Target, bacterial pantothenate synthetase: MGALHEGHLTLMRAAKEATDFVIASVFVNPTQFGPNEDFDAYPRRFEEDCRKLESVGVDAVFHPQAADMYPQGFCTYVNVDGDITHKLCGAQRPIHFRGVATVVTKLFNITQADEAFFGQKDAQQVVVVCRFVQDMNLPVHINMVPIVREESGLARSSRNVYLSPEEKTAALVLSRSLRLAKDAYEKGERNAAVLKALVTKEIAGEPLAAIDYVDLFSFPALEAIETVDEKSLLALAVRIGKTRLIDNIILG

Starting nanobody: ELQLVESGGGLVQAGGSLTVSCAASGFEFRFATMGWSRQAPGKERELVAAIDMFGFTEYADTVKGRFTISRDNAKNTLYLQMNSLKPEDTAMYYCAKKRDVYDPGDYYWGQGTQVTVSG

Computed backbone of the complex, before any changes:
Amino acid sequence: MGALHEGHLTLMRAAKEATDFVIASVFVNPTQFGPNEDFDAYPRRFEEDCRKLESVGVDAVFHPQAADMYPQGFCTYVNVDGDITHKLCGAQRPIHFRGVATVVTKLFNITQADEAFFGQKDAQQVVVVCRFVQDMNLPVHINMVPIVREESGLARSSRNVYLSPEEKTAALVLSRSLRLAKDAYEKGERNAAVLKALVTKEIAGEPLAAIDYVDLFSFPALEAIETVDEKSLLALAVRIGKTRLIDNIILG
Amino acid sequence: ELQLVESGGGLVQAGGSLTVSCAASGFEFRFATMGWSRQAPGKERELVAAIDMFGFTEYADTVKGRFTISRDNAKNTLYLQMNSLKPEDTAMYYCAKKRDVYDPGDYYWGQGTQVTVSG
């Protein structure tokens, strides 16, 4: 995890409620600092993050440096191949999931965790993690924690700080469109194209919004479906101004 | 503070070649996933190439086989070698640094360098 916000703390509370001993991984890569963030201020922010983690009952913090995780001569990787890595986020990012799979596998081996907790906001990442845990017979149970939202309905994200007040108002179209699809599903709608069209139409009405994708797949298999008759993921990515936001719901 | 400064753009004839580069500072370059994006007038920004800390590369289908991304960790410099250029490759090319190892779509961008391919 990088810099902490309320969504991260909710994840830790869920872990503490469900387990006896919680380890938070704070792997600070210098690449996680934004244009307005100062890497040299990291020690103070780390102490602040530790206070926040302690306040929600985290028992230990694993805080490696990049060179500790990837020493000179490091040459072993975990790669997840297949359609699940090519869907949703522009489809063409297998090197991203290699990075995720490699670091998460290392964390599981280092911590010997019985259970791991991942946020629903990054549902594709959860699917990729579940797949390699299953394929490699890792003895870790993966838990998905629901999306944490502001009172407005906007999913909490570190990217929200880049939105102007007008853009924050426009960004509500993401959760509003998903709510429209959820409502239709609860009233009996099962046609995937119809549910996606409700989302697409609502977002198209927002001048500041540009759709990257609106996809509806079986969950966790991420397979194309025509009818929602099993657990399914309706996921979207939308650019509001210059900021790309993601959101999703589970149907069924 | 993070800086990404592109250079090497220019005018080139179709079928020609051009190398653009990006000088990076303000972060540990060798651990970063880096990339190149481009934006043609009136079009959406497109990530055309990426390279991770391990040296694995990815390319958009539209440039695969023609473009080569590389990095020099000793010089904190990212390169894009563009061969067999087409007029459709005309765009502003941006150096990109991945913000979060867990987030596939979150990149920081430089100022860009213009590449113009004449037919």

The site centers on the target's stretch from R93 to V104, where H96 and R98 lie beside nonpolar side chains. Around it are a patch formed by A66, A67, Y70, F74 and Y77, the segment from P30 to P35, and the positively charged R159. Residues are numbered sequentially along each chain, not by an antibody scheme.

All structures and binding effects here come from computation rather than experiment. Each mutant alters the nanobody and is compared with the incumbent, the best design so far.

## D106L

D106 in CDR3 forms a salt bridge with the target's R159. What happens when uncharged leucine takes its place?

Predicted binding stays about the same, and the incumbent remains. Leucine only grazes the target's S158, R159 and Y162, and some packing elsewhere is lost. The bridge may be dispensable because the binder's D103 also pairs with R159.

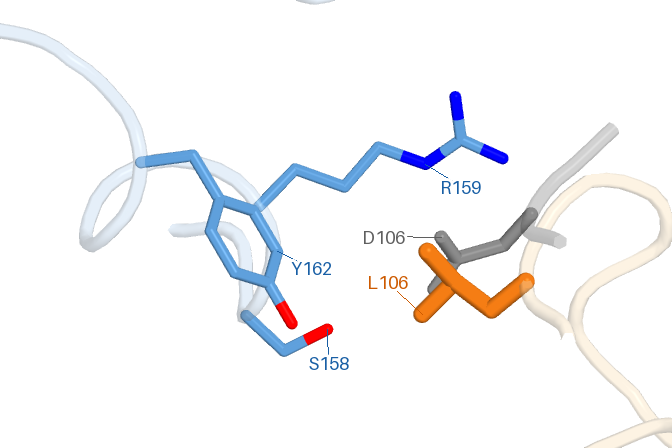
D106L beside S158, R159 and Y162, with the old side chain gray, the new one orange and target residues blue. Here and below, any dashes link polar atoms that lie close in one sampled model; the text follows the consensus of the predictions, so the two can differ.

## F56G

F56 in CDR2 rests against the target's Y77 and R98. How does the loop fare with glycine there?

The mutation is expected to reduce affinity and is dropped. No reliable binding geometry emerges, but the ring probably supplies packing that glycine cannot.

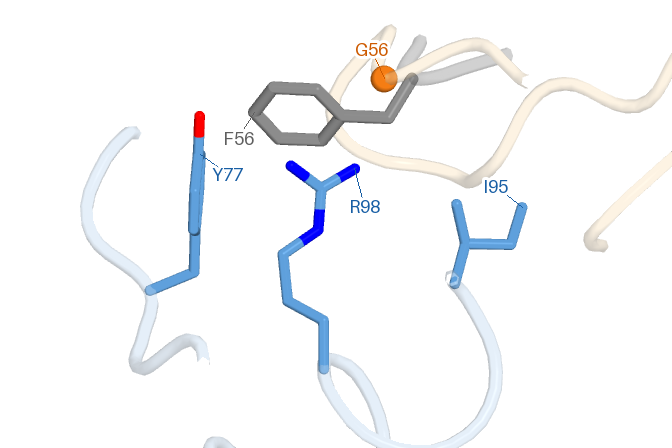
F56G with the target's Y77, I95 and R98.

## F56L

What if F56 becomes leucine, keeping a hydrophobic side chain beside the target's Y77 and R98?

This too is predicted to weaken binding, so F56 stays. The mutant's placement is uncertain. Hydrophobicity alone seems insufficient, perhaps because a flat ring fits against arginine better than a branched chain does.

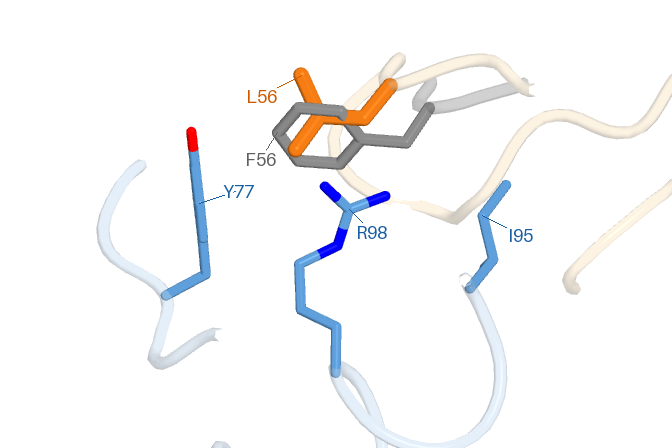
F56L with the target's Y77, I95 and R98.

## Y102A+Y108F

In CDR3, Y102 contacts the target's V100, V103 and Q125, while Y108 lies along target residues F33 to P35, hydrogen-bonding to the G34 backbone. What follows when the first loses its ring and the second its hydroxyl?

Expected affinity hardly moves, and neither mutation is kept. A102 retains a backbone hydrogen bond to the target's H96, while F108 has no lasting contact. Neither tyrosine side chain appears to give much net benefit, though the changes could offset each other.

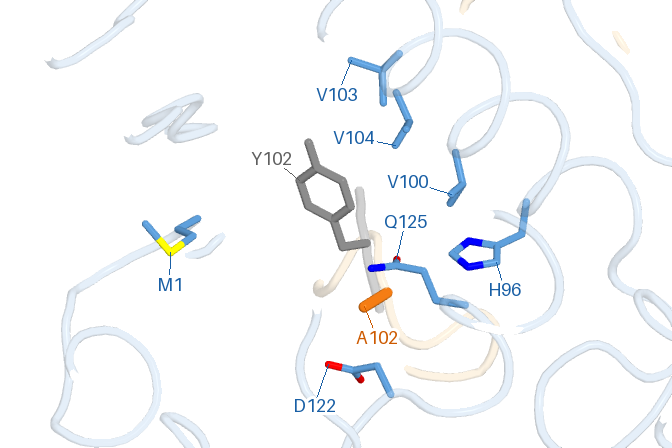
Y102A among the target's H96, V100, V103 and Q125.

## E58R

E58 in CDR2 lies against the target's R93, P94 and I95 and hydrogen-bonds to the I95 backbone. What does reversing its charge do?

Binding is predicted to weaken sharply, so glutamate stays. The complex cannot be modelled with confidence. Arginine probably forfeits the hydrogen bond and is repelled by the target's R93.

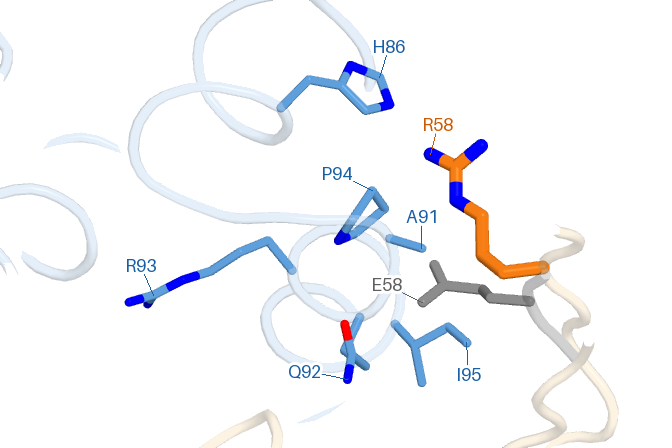
E58R near the target's R93, P94 and I95.

## Y102F

The binder's Y102 sits against the target's V100, V103 and Q125. What comes of removing only its hydroxyl?

Y102F is expected to enhance affinity and becomes the incumbent. The ring keeps those neighbors and adds the target's V104, while the binder's V101 gains contact with G99. Burying a hydroxyl among valines may have cancelled the ring's benefit, which would also explain why alanine was tolerated.

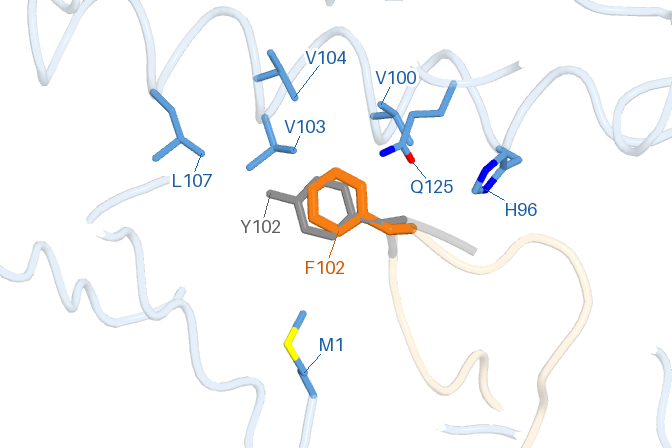
Y102F among the target's V100, V103, V104 and Q125.

## G105D

G105 in CDR3 only brushes the target's R159. Does an aspartate here make a difference?

Predicted affinity is essentially unchanged, and glycine is retained. D105 forms salt bridges with the target's R93 and R244, but the cost of stripping water from the charges, or of losing glycine's backbone freedom, may cancel their value.

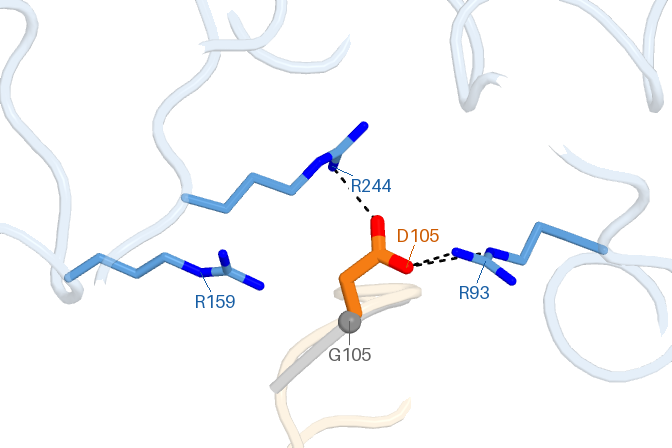
G105D with the target's R93, R159 and R244.

## F31K

F31 in CDR1 covers the target's A66, A67 and Y70. How does lysine do in its place?

A large loss of affinity is predicted, and the mutant is discarded. It has no dependable bound model, but a charged amine probably suits this nonpolar patch poorly.

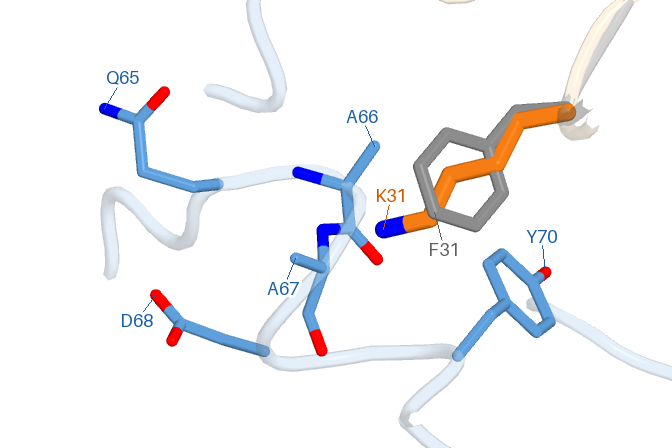
F31K laid onto the earlier design's pose, beside the target's A66, A67 and Y70.

## D52E

D52 in CDR2 makes a salt bridge with the target's R98. What if the same charge reaches one carbon farther?

D52E is expected to reduce affinity greatly, so aspartate stays. With no trustworthy structure, the likeliest reading is that the bridge needs precise spacing, which the longer side chain upsets.

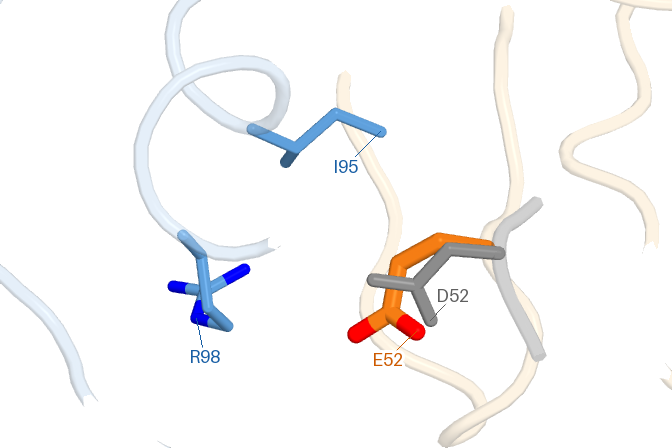
D52E beside the target's I95 and R98.

## K98T

The binder's K98, in CDR3, hydrogen-bonds to the target's H96. What is the effect of the shorter threonine?

Binding is predicted to be much the same, and the incumbent stands. T98 loses the bond and only skims the target's T31, suggesting that the lysine's contact adds little.

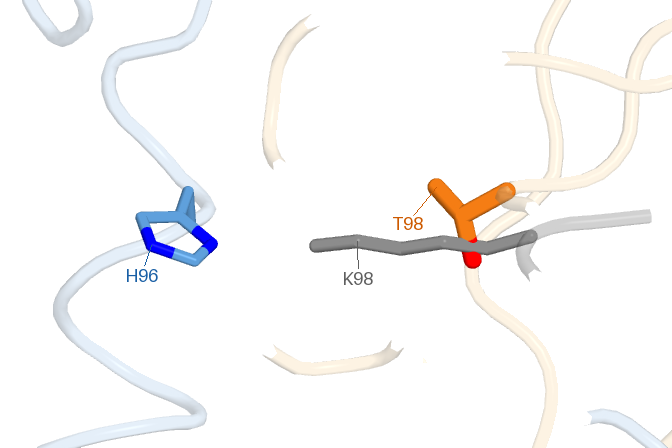
K98T with the target's H96.

## R30L+D103P

R30 in CDR1 lightly touches the target's A67 and Q72, and D103 in CDR3 pairs with its R159. What happens with leucine and proline in these places?

Together they are predicted to weaken binding severely, and both are dropped. The binding geometry is unresolved. Proline removes a salt bridge and may distort CDR3, but the leucine could share the blame.

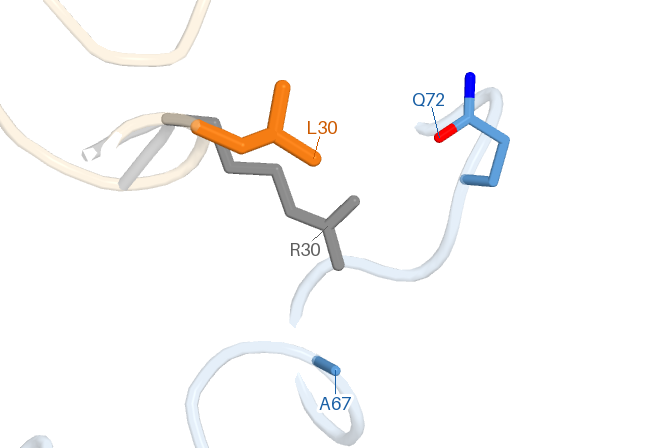
R30L near the target's A67 and Q72.

## M53L+F56G

In CDR2, M53 contacts the target's Y70, and F56 its Y77 and R98. How does leucine at 53 combine with glycine at 56?

The pair is expected to reduce affinity and is not kept. No convincing complex emerges. F56G was unfavorable alone and could account for this, leaving the effect of M53L unknown.

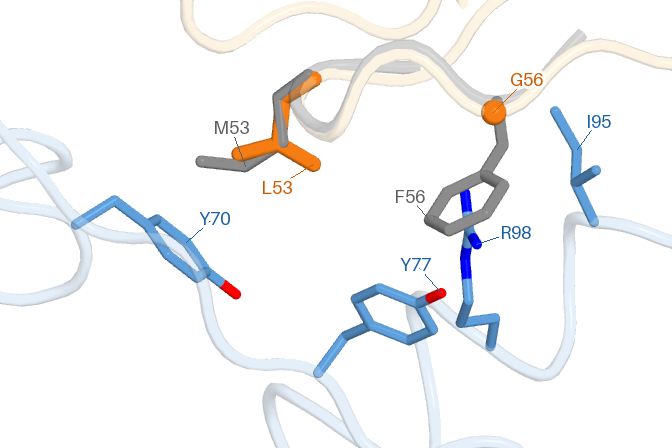
M53L+F56G with the target's Y70, Y77, I95 and R98.

## F56Y+K98S

The binder's F56 meets the target's Y77 and R98, while its K98 bonds to the target's H96. What if the ring gains a hydroxyl and the lysine becomes serine?

Weaker binding is predicted, so the incumbent holds. Y56 keeps R98 but trades Y77 for the target's I95, and S98 scarcely reaches the target's T31. The binder's E58 and F102 also lose packing against R93 and Q125, respectively. Since K98T was tolerated, suspicion falls on the tyrosine, although it is not tested alone.

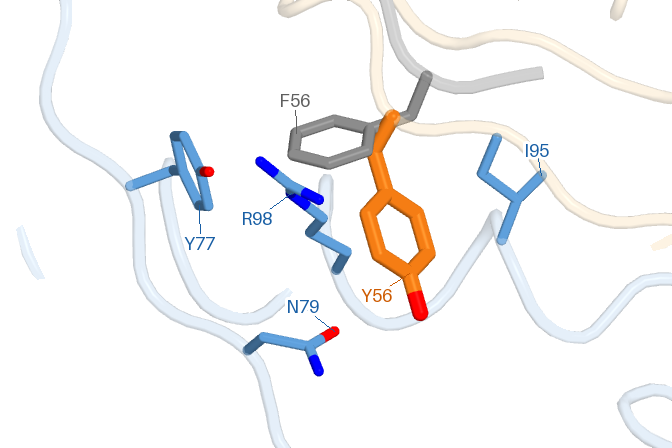
F56Y with the target's Y77, N79, I95 and R98.

## T57Y+F102R

T57 in CDR2 makes glancing contact with the target's I95, and F102 nestles among its V100, V103, V104 and Q125. What do tyrosine and arginine bring to these positions?

They are expected to reduce affinity steeply, and neither is carried forward. The nanobody cannot be placed reliably. A charge among the valines is a plausible cause, though added bulk at 57 may contribute.

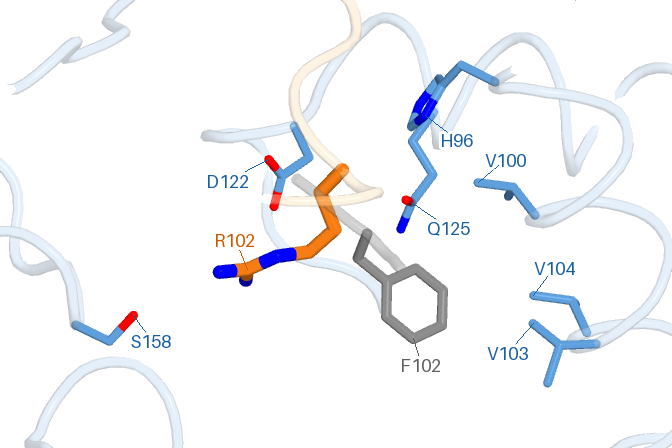
F102R among the target's V100, V103, V104 and Q125.

## Y108F

In the incumbent, Y108 leans on the target's G34 and P35. Does removing its hydroxyl matter when nothing else changes?

No appreciable change in affinity is predicted, and tyrosine stays. F108 still touches P35, and the binder's F27 picks up the target's P30. The hydroxyl appears unimportant.

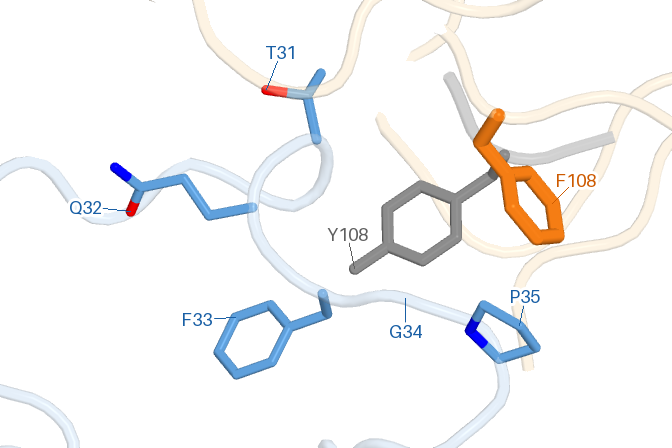
Y108F along target residues T31 to P35.

## F54G

F54 in CDR2 presses against the target's F74, Y77 and T102. What results from removing its side chain?

F54G is predicted to strengthen binding and joins Y102F in the incumbent. G54 has only faint contact with Y77, while the binder's Y108 regains its hydrogen bond to the target's G34 backbone. The local contacts do not explain the gain. Glycine may relieve crowding or allow a more favorable turn.

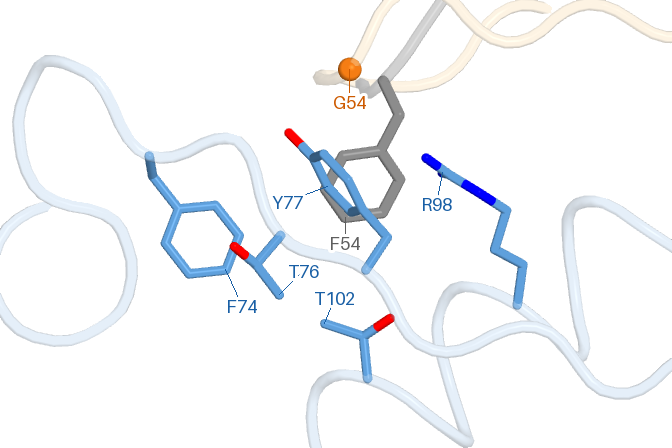
F54G with the target's F74, Y77 and T102.

## F31I+R99L

F31 in CDR1 lies on the target's A66, A67 and Y70, and R99 in CDR3 hydrogen-bonds to its Y162. How do two branched, nonpolar replacements fare?

The pair is expected to enhance affinity, and both are kept. I31 covers the same patch, while L99 gives up Y162 and settles against the target's T31. The binder's R30 gains a hydrogen bond to the target's P71 backbone and contact with Q72, and its M53 reaches F74, although its Y108 loses contacts with Q32 and G34. A smaller residue at 31 may let its neighbors approach, but neither mutation can be credited alone.

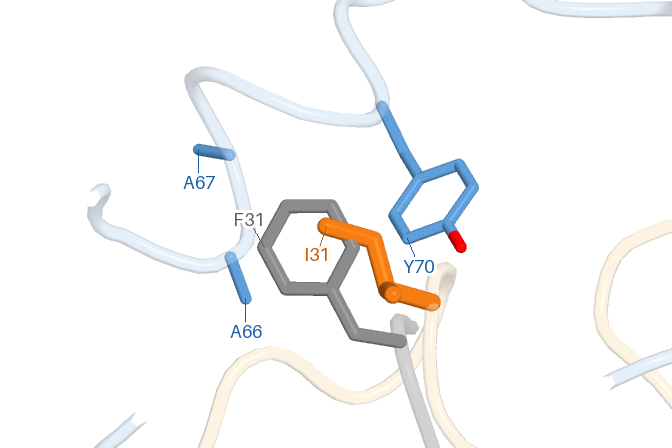
F31I against the target's A66, A67 and Y70.

## What the target wants

The best design overall carries F31I+F54G+R99L+Y102F: ELQLVESGGGLVQAGGSLTVSCAASGFEFRIATMGWSRQAPGKERELVAAIDMGGFTEYADTVKGRFTISRDNAKNTLYLQMNSLKPEDTAMYYCAKKLDVFDPGDYYWGQGTQVTVSG

It is predicted to bind far more strongly than the start, with moderate confidence in the modelled interface.

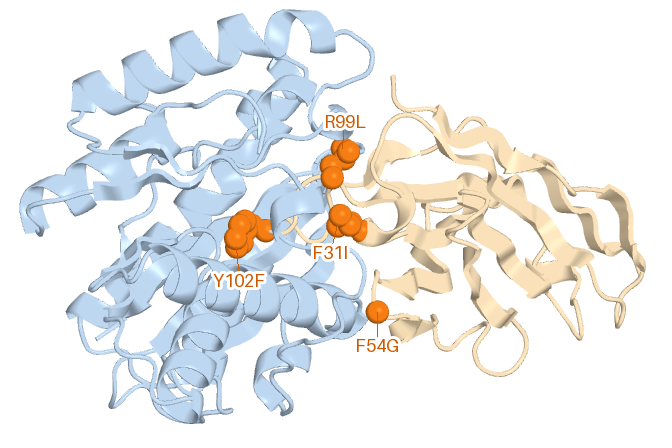
The final complex, with the target pale blue, the binder pale orange and side chains that differ from the start as orange spheres.

The predictions favor nonpolar side chains at two binder positions: phenylalanine at 102 against the target's valines, and a residue such as isoleucine at 31 over A66, A67 and Y70, here accompanied by leucine at 99. In CDR2, they favor a short aspartate at 52 and phenylalanine at 56 against the target's R98, glutamate at 58 beside its R93 and I95, and glycine over phenylalanine at 54. The bridge from the binder's D103 to R159 may also matter, though the evidence is indirect.

They argue against positive charge at binder positions 31 and 58, and probably 102, and against lengthening 52 or removing the ring at 56. Adding or removing polar contacts at binder positions 98, 105, 106 and 108 makes little difference to predicted binding.